The target is a single-stranded DNA-binding protein from Microbacterium, a member of a family that coats and protects exposed DNA strands. The site is a surface built mostly of beta strands, where nonpolar patches lie among charged side chains, and the binder is a 93-residue miniprotein. Every structure and binding effect described here is inferred by computation, and none has been observed in an experiment.

Target sequence: MSDIITVTGNVAGPPEFKITAGGLAVANFRLGSAQRRLDRSTGTWVDDGTNWYNVSAFRGLAEHIAASVTKGEPLVVTGRLRLRAWESGGKKGVSIDIDADTVGHDLRWGTSTYTKQSTAQGAASASETTPAVAQDAWAAPGAEDAATPTLPSETPF

Starting binder: QLYIVSPEDRAAFEEFMRELYENPDQPSTVTLRGRTYTLSGAEMADYPDLGFEIEASYDRVAEGMSDEDAFAFVMFMFELFIDRMREERAARQ

Folding the sequences together gives this model.
Amino acid sequence: MSDIITVTGNVAGPPEFKITAGGLAVANFRLGSAQRRLDRSTGTWVDDGTNWYNVSAFRGLAEHIAASVTKGEPLVVTGRLRLRAWESGGKKGVSIDIDADTVGHDLRWGTSTYTKQSTAQGAASASETTPAVAQDAWAAPGAEDAATPTLPSETPF
Amino acid sequence: QLYIVSPEDRAAFEEFMRELYENPDQPSTVTLRGRTYTLSGAEMADYPDLGFEIEASYDRVAEGMSDEDAFAFVMFMFELFIDRMREERAARQ
Repeated sequence: MSDIITVTGNVAGPPEFKITAGGLAVANFRLGSAQRRLDRSTGTWVDDGTNWYNVSAFRGLAEHIAASVTKGEPLVVTGRLRLRAWESGGKKGVSIDIDADTVGHDLRWGTSTYTKQSTAQGAASASETTPAVAQDAWAAPGAEDAATPTLPSETPF
Repeated sequence: QLYIVSPEDRAAFEEFMRELYENPDQPSTVTLRGRTYTLSGAEMADYPDLGFEIEASYDRVAEGMSDEDAFAFVMFMFELFIDRMREERAARQ
């Protein structure tokens, strides 16, 4: 049983991405989660260091991260936490690793554009057979100015 | 971007990690995938201990990752850790 954690932070560099000889997509990036505390002497919030996470992802999630995430972007990550104590050369430390289950942009700091990735043709076909339902779904919160002129009736063929 | 790890790379890496663990005050040298690395335990102290990434691979294999894929990921992480170490040292200069 693994511990589950959710963290937010900024990506330190472009995610690294490879496909193994066995066909496994892998991705890794570092995530910096700036910490704040209230300074009681001034009544202001001050920096309190940064928690650094080593985030790994595999398979489809790795591919989507590589296509979607660049350096500096704010993310939310949920996944399996691993703390690794190490000792070398007389020094000690703890590595904080996350095998990601879910990664998304942290929309507190900006907007994003979503592209649905189909994992099954049957699901995509079912979607295209109900265009009236798709029109109702167009009432997205951030798209009221474009609510009518372009009907979402086109199919992905 | 295919990431290929040969059996020779695997054997060399396993021996190199053993040498670092057993003799942490001595630099050790390994050549992996055409790149040569010289490291000591002191240098590894600034970065996550890669030996625990090997230990974590057991969980990934138990969850369905092949042994070969799990080791390829460990090697990938090793190369990334070294690159990040060099970048951070350059930024501190």

Each candidate is made from the parent, the best design so far, and compared with it.

Does R60D strengthen predicted binding? In the binder's third helix, R60 rests against the target's F58 and forms a salt bridge with its D99.

No, predicted binding gets weaker. The aspartate only grazes the target's R82 and D99, and new contacts elsewhere, with the target's G89 and R30, do not compensate. The likely reason is that a short, negative side chain can neither pair with D99 nor reach across to F58.

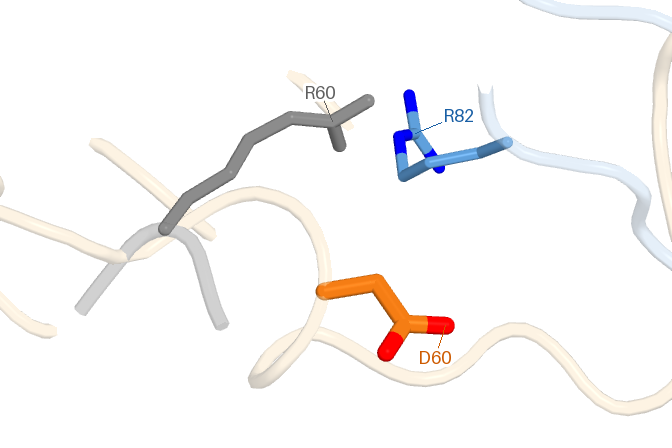
R60D is overlaid near the target's R82, with the old side chain in gray, the new one in orange and target residues in blue. Each close-up shows one of several predicted models, with close polar atoms joined by dashes; the text follows the consensus of the predictions, so the two can differ.

What is the computed binding outcome of R84E? The binder's R84, in the fourth helix, hydrogen-bonds to the target's N28 and lies against its R30.

A large predicted reduction. The glutamate loses the hydrogen bond and scarcely reaches R30. An acid beside an arginine looks attractive on paper, but arginine's length and hydrogen-bond donors seem to matter more here than opposite charges.

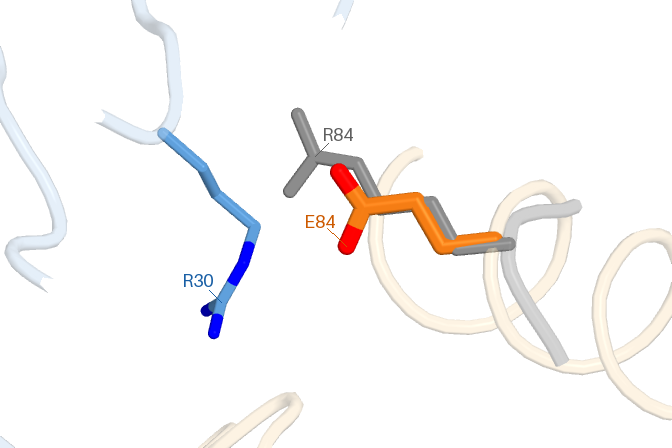
R84E in the binder is overlaid beside the target's R30.

Where does the prediction put E63D: stronger binder, weaker binder or no change? The binder's loop residue E63 forms a salt bridge with the target's R80.

No change, by the prediction. Aspartate keeps the charge but is one carbon shorter, and it makes no lasting contact with the target. This salt bridge probably contributes little, as is common for ion pairs exposed to water.

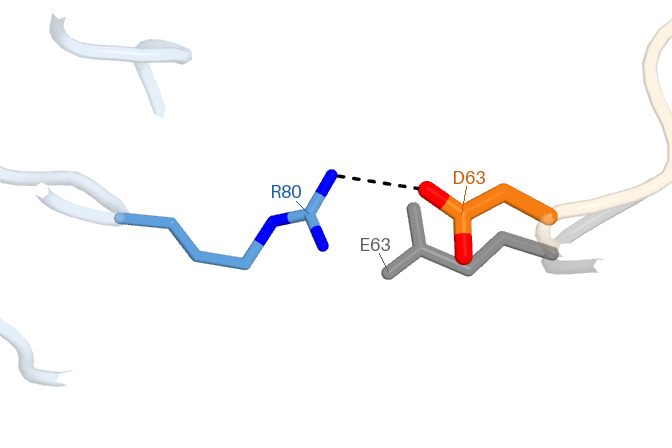
E63D is shown with the target's R80.

Is a candidate with P48Q and E53V predicted to bind more tightly or more loosely than the parent? Both positions are in a binder loop, where P48 brushes the target's W86 and S95, and E53 sits near the like charge of its D97.

More loosely, the model predicts. V53 packs against the target's R84, Q48 has no stable partner, and binder residues I4 and D69 gain contacts with the target's A21 and G22. Losing proline's rigidity may outweigh any relief from repulsion, but neither mutation is tested alone.

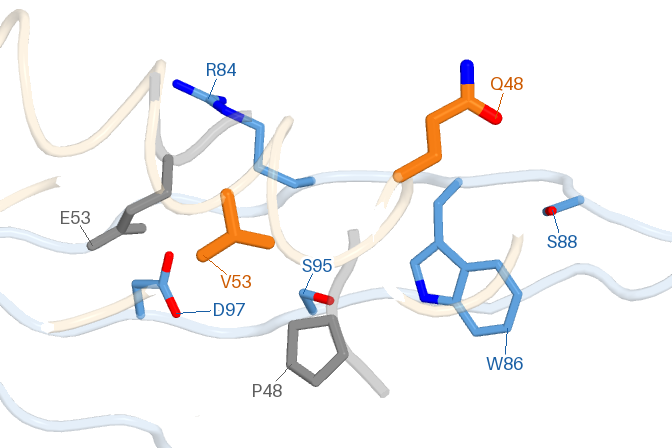
E53V and P48Q are shown with the target's R84, W86, S88, S95 and D97.

In which direction do G64K and D69L together shift modelled affinity? The binder's loop residue G64 makes only glancing contact with the target's R59, while D69, in the fourth helix, hydrogen-bonds to the target's T20 and packs against its L24.

Downward; predicted affinity drops sharply. The model cannot place this candidate with confidence, so there are no new contacts to read. Leucine cannot make the side-chain hydrogen bond, and lysine may strain the loop or repel R59, so either could be responsible.

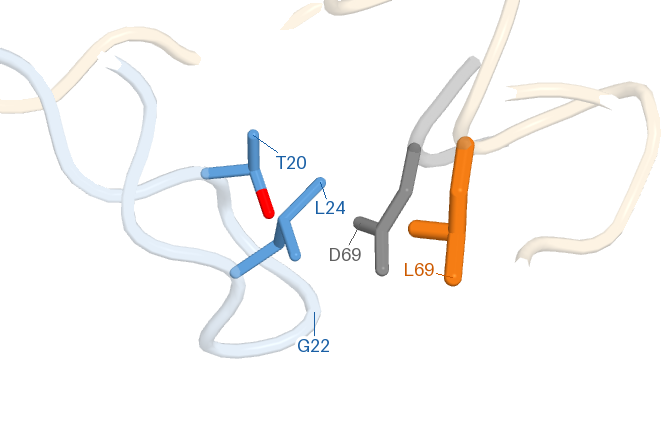
D69L is overlaid near the target's T20, G22 and L24.

Is Y3S expected to strengthen binding? Near the binder's N-terminus, Y3 lays its ring against the target's K18 while its backbone hydrogen-bonds to that of the target's I19.

No, predicted binding gets much weaker, and no reliable pose emerges. Serine could in principle keep the backbone bond, which suggests that the side chain's packing against K18 helps hold this segment in place.

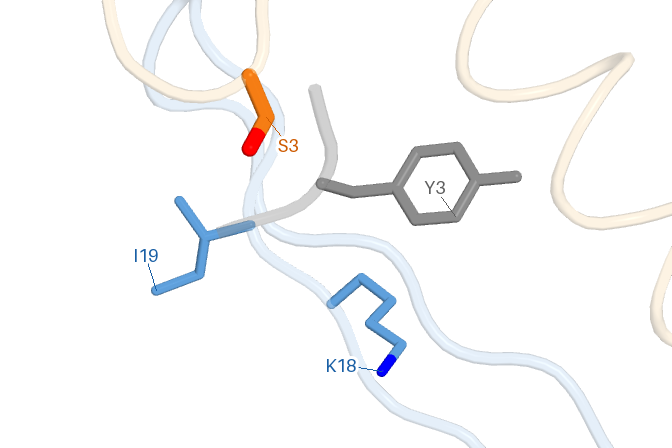
Y3S is overlaid beside the target's K18 and I19.

What, then, is the modelled binding outcome of Y3E, which puts a negative charge in place of the same ring beside the target's K18 and I19?

A large predicted reduction, again without a trustworthy pose. Glutamate might pair with the tip of the lysine, but it offers little nonpolar surface to the hydrocarbon stem, and that may be the contact that counts.

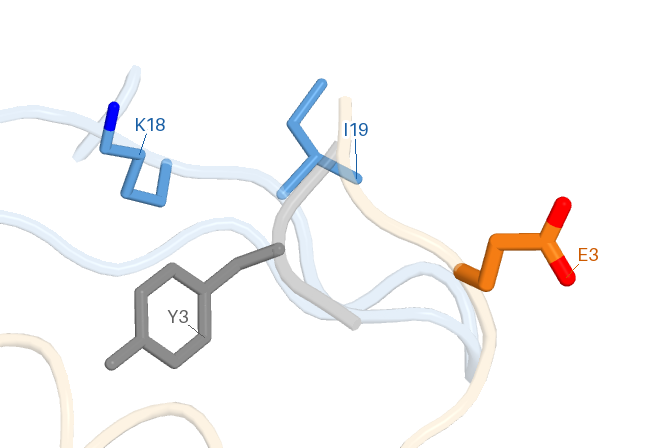
Y3E is overlaid next to the target's K18 and I19.

Is Y3M predicted to give a stronger binder, a weaker binder or no change? Here methionine replaces the tyrosine that packs on the target's K18 and pairs by its backbone with I19.

A stronger binder in the prediction, and the new parent. M3 keeps both interactions and adds a backbone hydrogen bond to the target's A21, while the binder's F76 gains contact with the target's A27. Taken together, the variants suggest that position 3 needs a sizeable nonpolar side chain, and that a flexible one fits better than a ring.

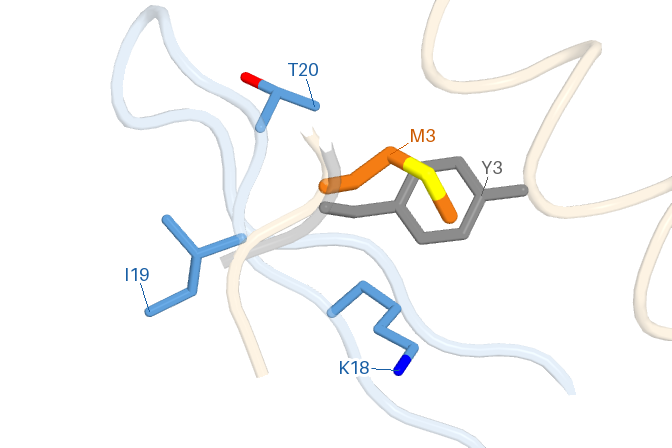
Y3M is shown with the target's K18, I19 and T20.

Would a candidate with E53N and M65N be expected to bind more tightly or more loosely than this parent? In the parent's model, binder loop residue E53 forms a salt bridge with the target's R84, and M65, in another loop, packs on the target's L24 and F58.

More tightly, as modelled, so both mutations are carried forward. N53 lies against the target's R84 and hydrogen-bonds to the backbone of T155 in the target's tail, and N65 hydrogen-bonds to the target's R59. The binder shifts, bringing its I4 onto the target's A21 and its V61 onto F58, although its R33 now approaches the like-charged K18. The M3 bond to A21 and the E63 salt bridge disappear. The gain may come from this reseating as a whole, and neither asparagine can take the credit alone.

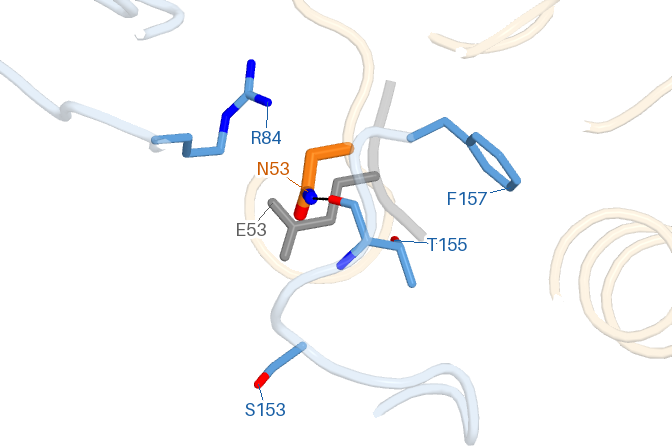
E53N is overlaid among the target's R84, S153, T155 and F157.

Which way do A45F and F76W move computed affinity? In the binder's second helix, A45 makes a backbone hydrogen bond to the target's S88, and in the fourth, F76 nestles among the target's E16, K18, V26, A27 and N28.

Downward, and steeply, in the prediction. F45 packs on the target's W86 and S88, and W76 adds the target's F17 to its neighbors. Yet the pose moves, trading contacts elsewhere and pulling the binder's I4 off A21. One or both rings may be too bulky: touching more residues need not mean fitting better.

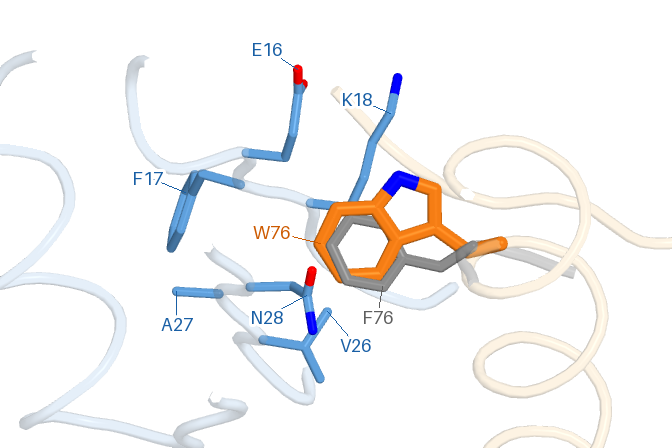
F76W is shown with the target's E16, F17, K18, V26, A27 and N28.

Does E14M strengthen modelled binding? E14, in the binder's first helix, only just reaches P149 in the target's tail.

No, predicted binding gets weaker. M14 does pack against P149, so the contacts do not explain the loss. That tail is probably flexible and may make a poor foothold.

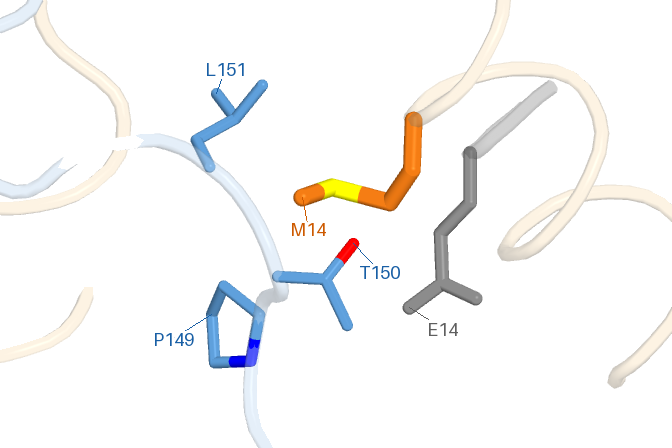
E14M is shown with the target's P149, T150 and L151.

What is the expected binding outcome of D46Y with N53D? In this model of the parent, D46 in the binder's second helix has no consistent partner, while N53 contacts the target's R84 and the backbone of T155.

No meaningful shift is predicted, and the parent stays. The pose adjusts, Y46 skims the target's S88, and D53 remains against R84 without the bond to T155. That bond seems dispensable, unless the two mutations offset each other.

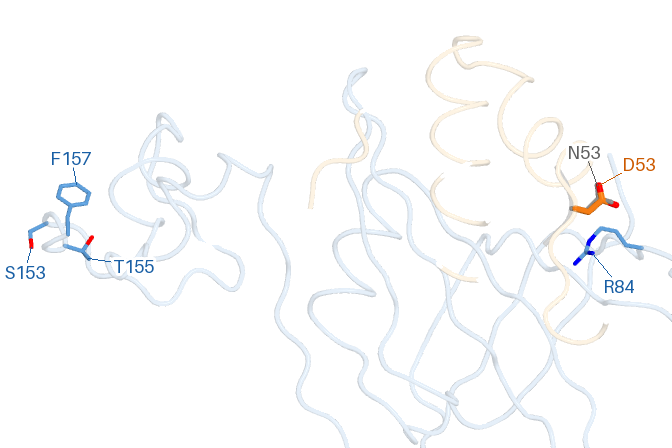
N53D is shown with the target's R84, S153, T155 and F157.

Into which bin is L80I predicted to fall: stronger, weaker or unchanged? In the binder's fourth helix, L80 packs against the target's E16 and N28.

Stronger, by the prediction, and this candidate becomes the parent. I80 touches the same residues from a shifted pose, so the contacts alone give no explanation. Isoleucine branches closer to the backbone, which may let the helix sit more snugly on the strands.

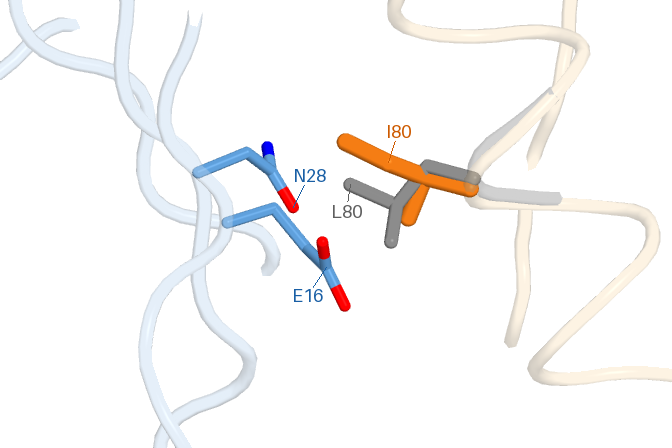
L80I is shown with the target's E16 and N28.

Is a candidate with L2A and A72L predicted to bind more tightly or more loosely than the parent? The binder's N-terminal L2 lightly touches the target's K18 and I19, and A72, in the fourth helix, rests on its T20.

Far more loosely, the model predicts. A2 skims the target's I19, T20 and A21, and L72 still meets T20. M3 regains its bond to A21, but the binder loses the Q1 backbone bond to I19, a salt bridge from D46 to K91 and the packing of L50 on R30. Its D83 also nears the target's like-charged E16. Leucine may wedge the helix away, or trimming L2 may loosen the terminus.

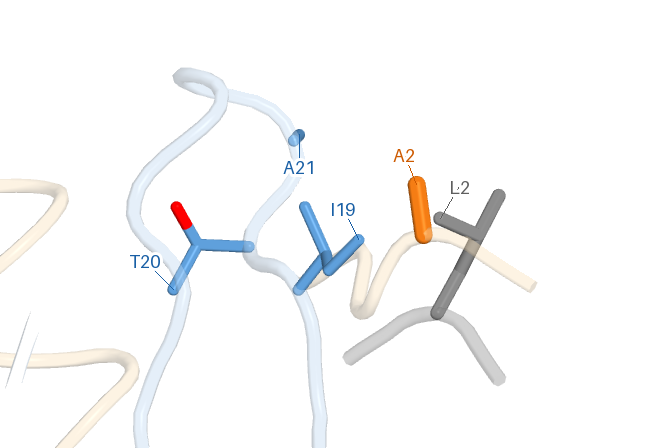
L2A is shown with the target's I19, T20 and A21.

In which direction do R60N and F76R shift computed affinity? The binder's R60 now hydrogen-bonds to the target's S56 and I98 backbone and lies along D97 and D99, close to the positive R82. The binder's F76 covers the target's E16 to K18 and V26 to N28.

Downward; predicted affinity falls a long way, and no dependable pose is found. Asparagine probably lacks the reach, as aspartate did, and arginine puts a charge into a closely packed, partly nonpolar patch. Their shares of the loss cannot be separated.

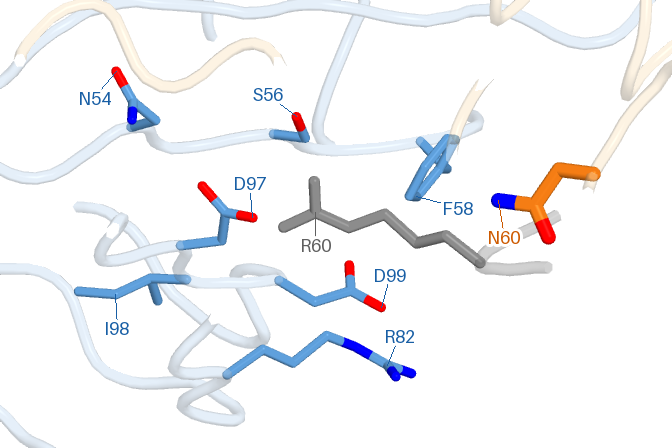
R60N is overlaid among the target's N54, S56, F58, R82, D97, I98 and D99.

The best design overall carries Y3M, E53N, M65N and L80I. It is predicted to bind far better than the start, with a confidently modelled interface.

Final binder: QLMIVSPEDRAAFEEFMRELYENPDQPSTVTLRGRTYTLSGAEMADYPDLGFNIEASYDRVAEGNSDEDAFAFVMFMFEIFIDRMREERAARQ

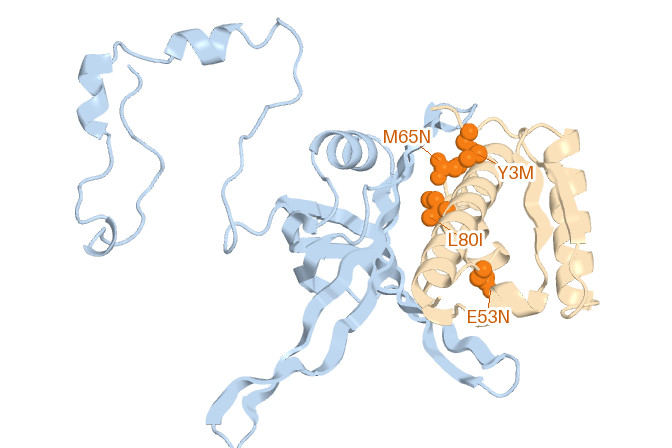
The final complex shows the target in pale blue, the binder in pale orange and the side chains that differ from the start as orange spheres.

So what does this target want? The predictions favor a binder whose fourth helix lies across the strands, with F73 on the target's V26 and F58, F76 between its K18 and V26, and M77 and I80 against its N28. They favor an N-terminus paired by its backbone with the target's I19, with a flexible, nonpolar methionine at position 3 against K18. Long arginines are preferred at binder position 60, beside the target's D99, and at position 84, beside its N28. Asparagines at binder positions 53 and 65 are favored as a pair, while the salt bridge from position 63 appears optional.

The predictions disfavor acids in place of those arginines, small polar or acidic residues at position 3, and methionine at position 14 facing the target's tail. On the less certain evidence of paired mutations, they also favor keeping the binder's L2, P48, G64 and D69, leaving positions 45 and 72 small, and avoiding extra bulk or charge at position 76.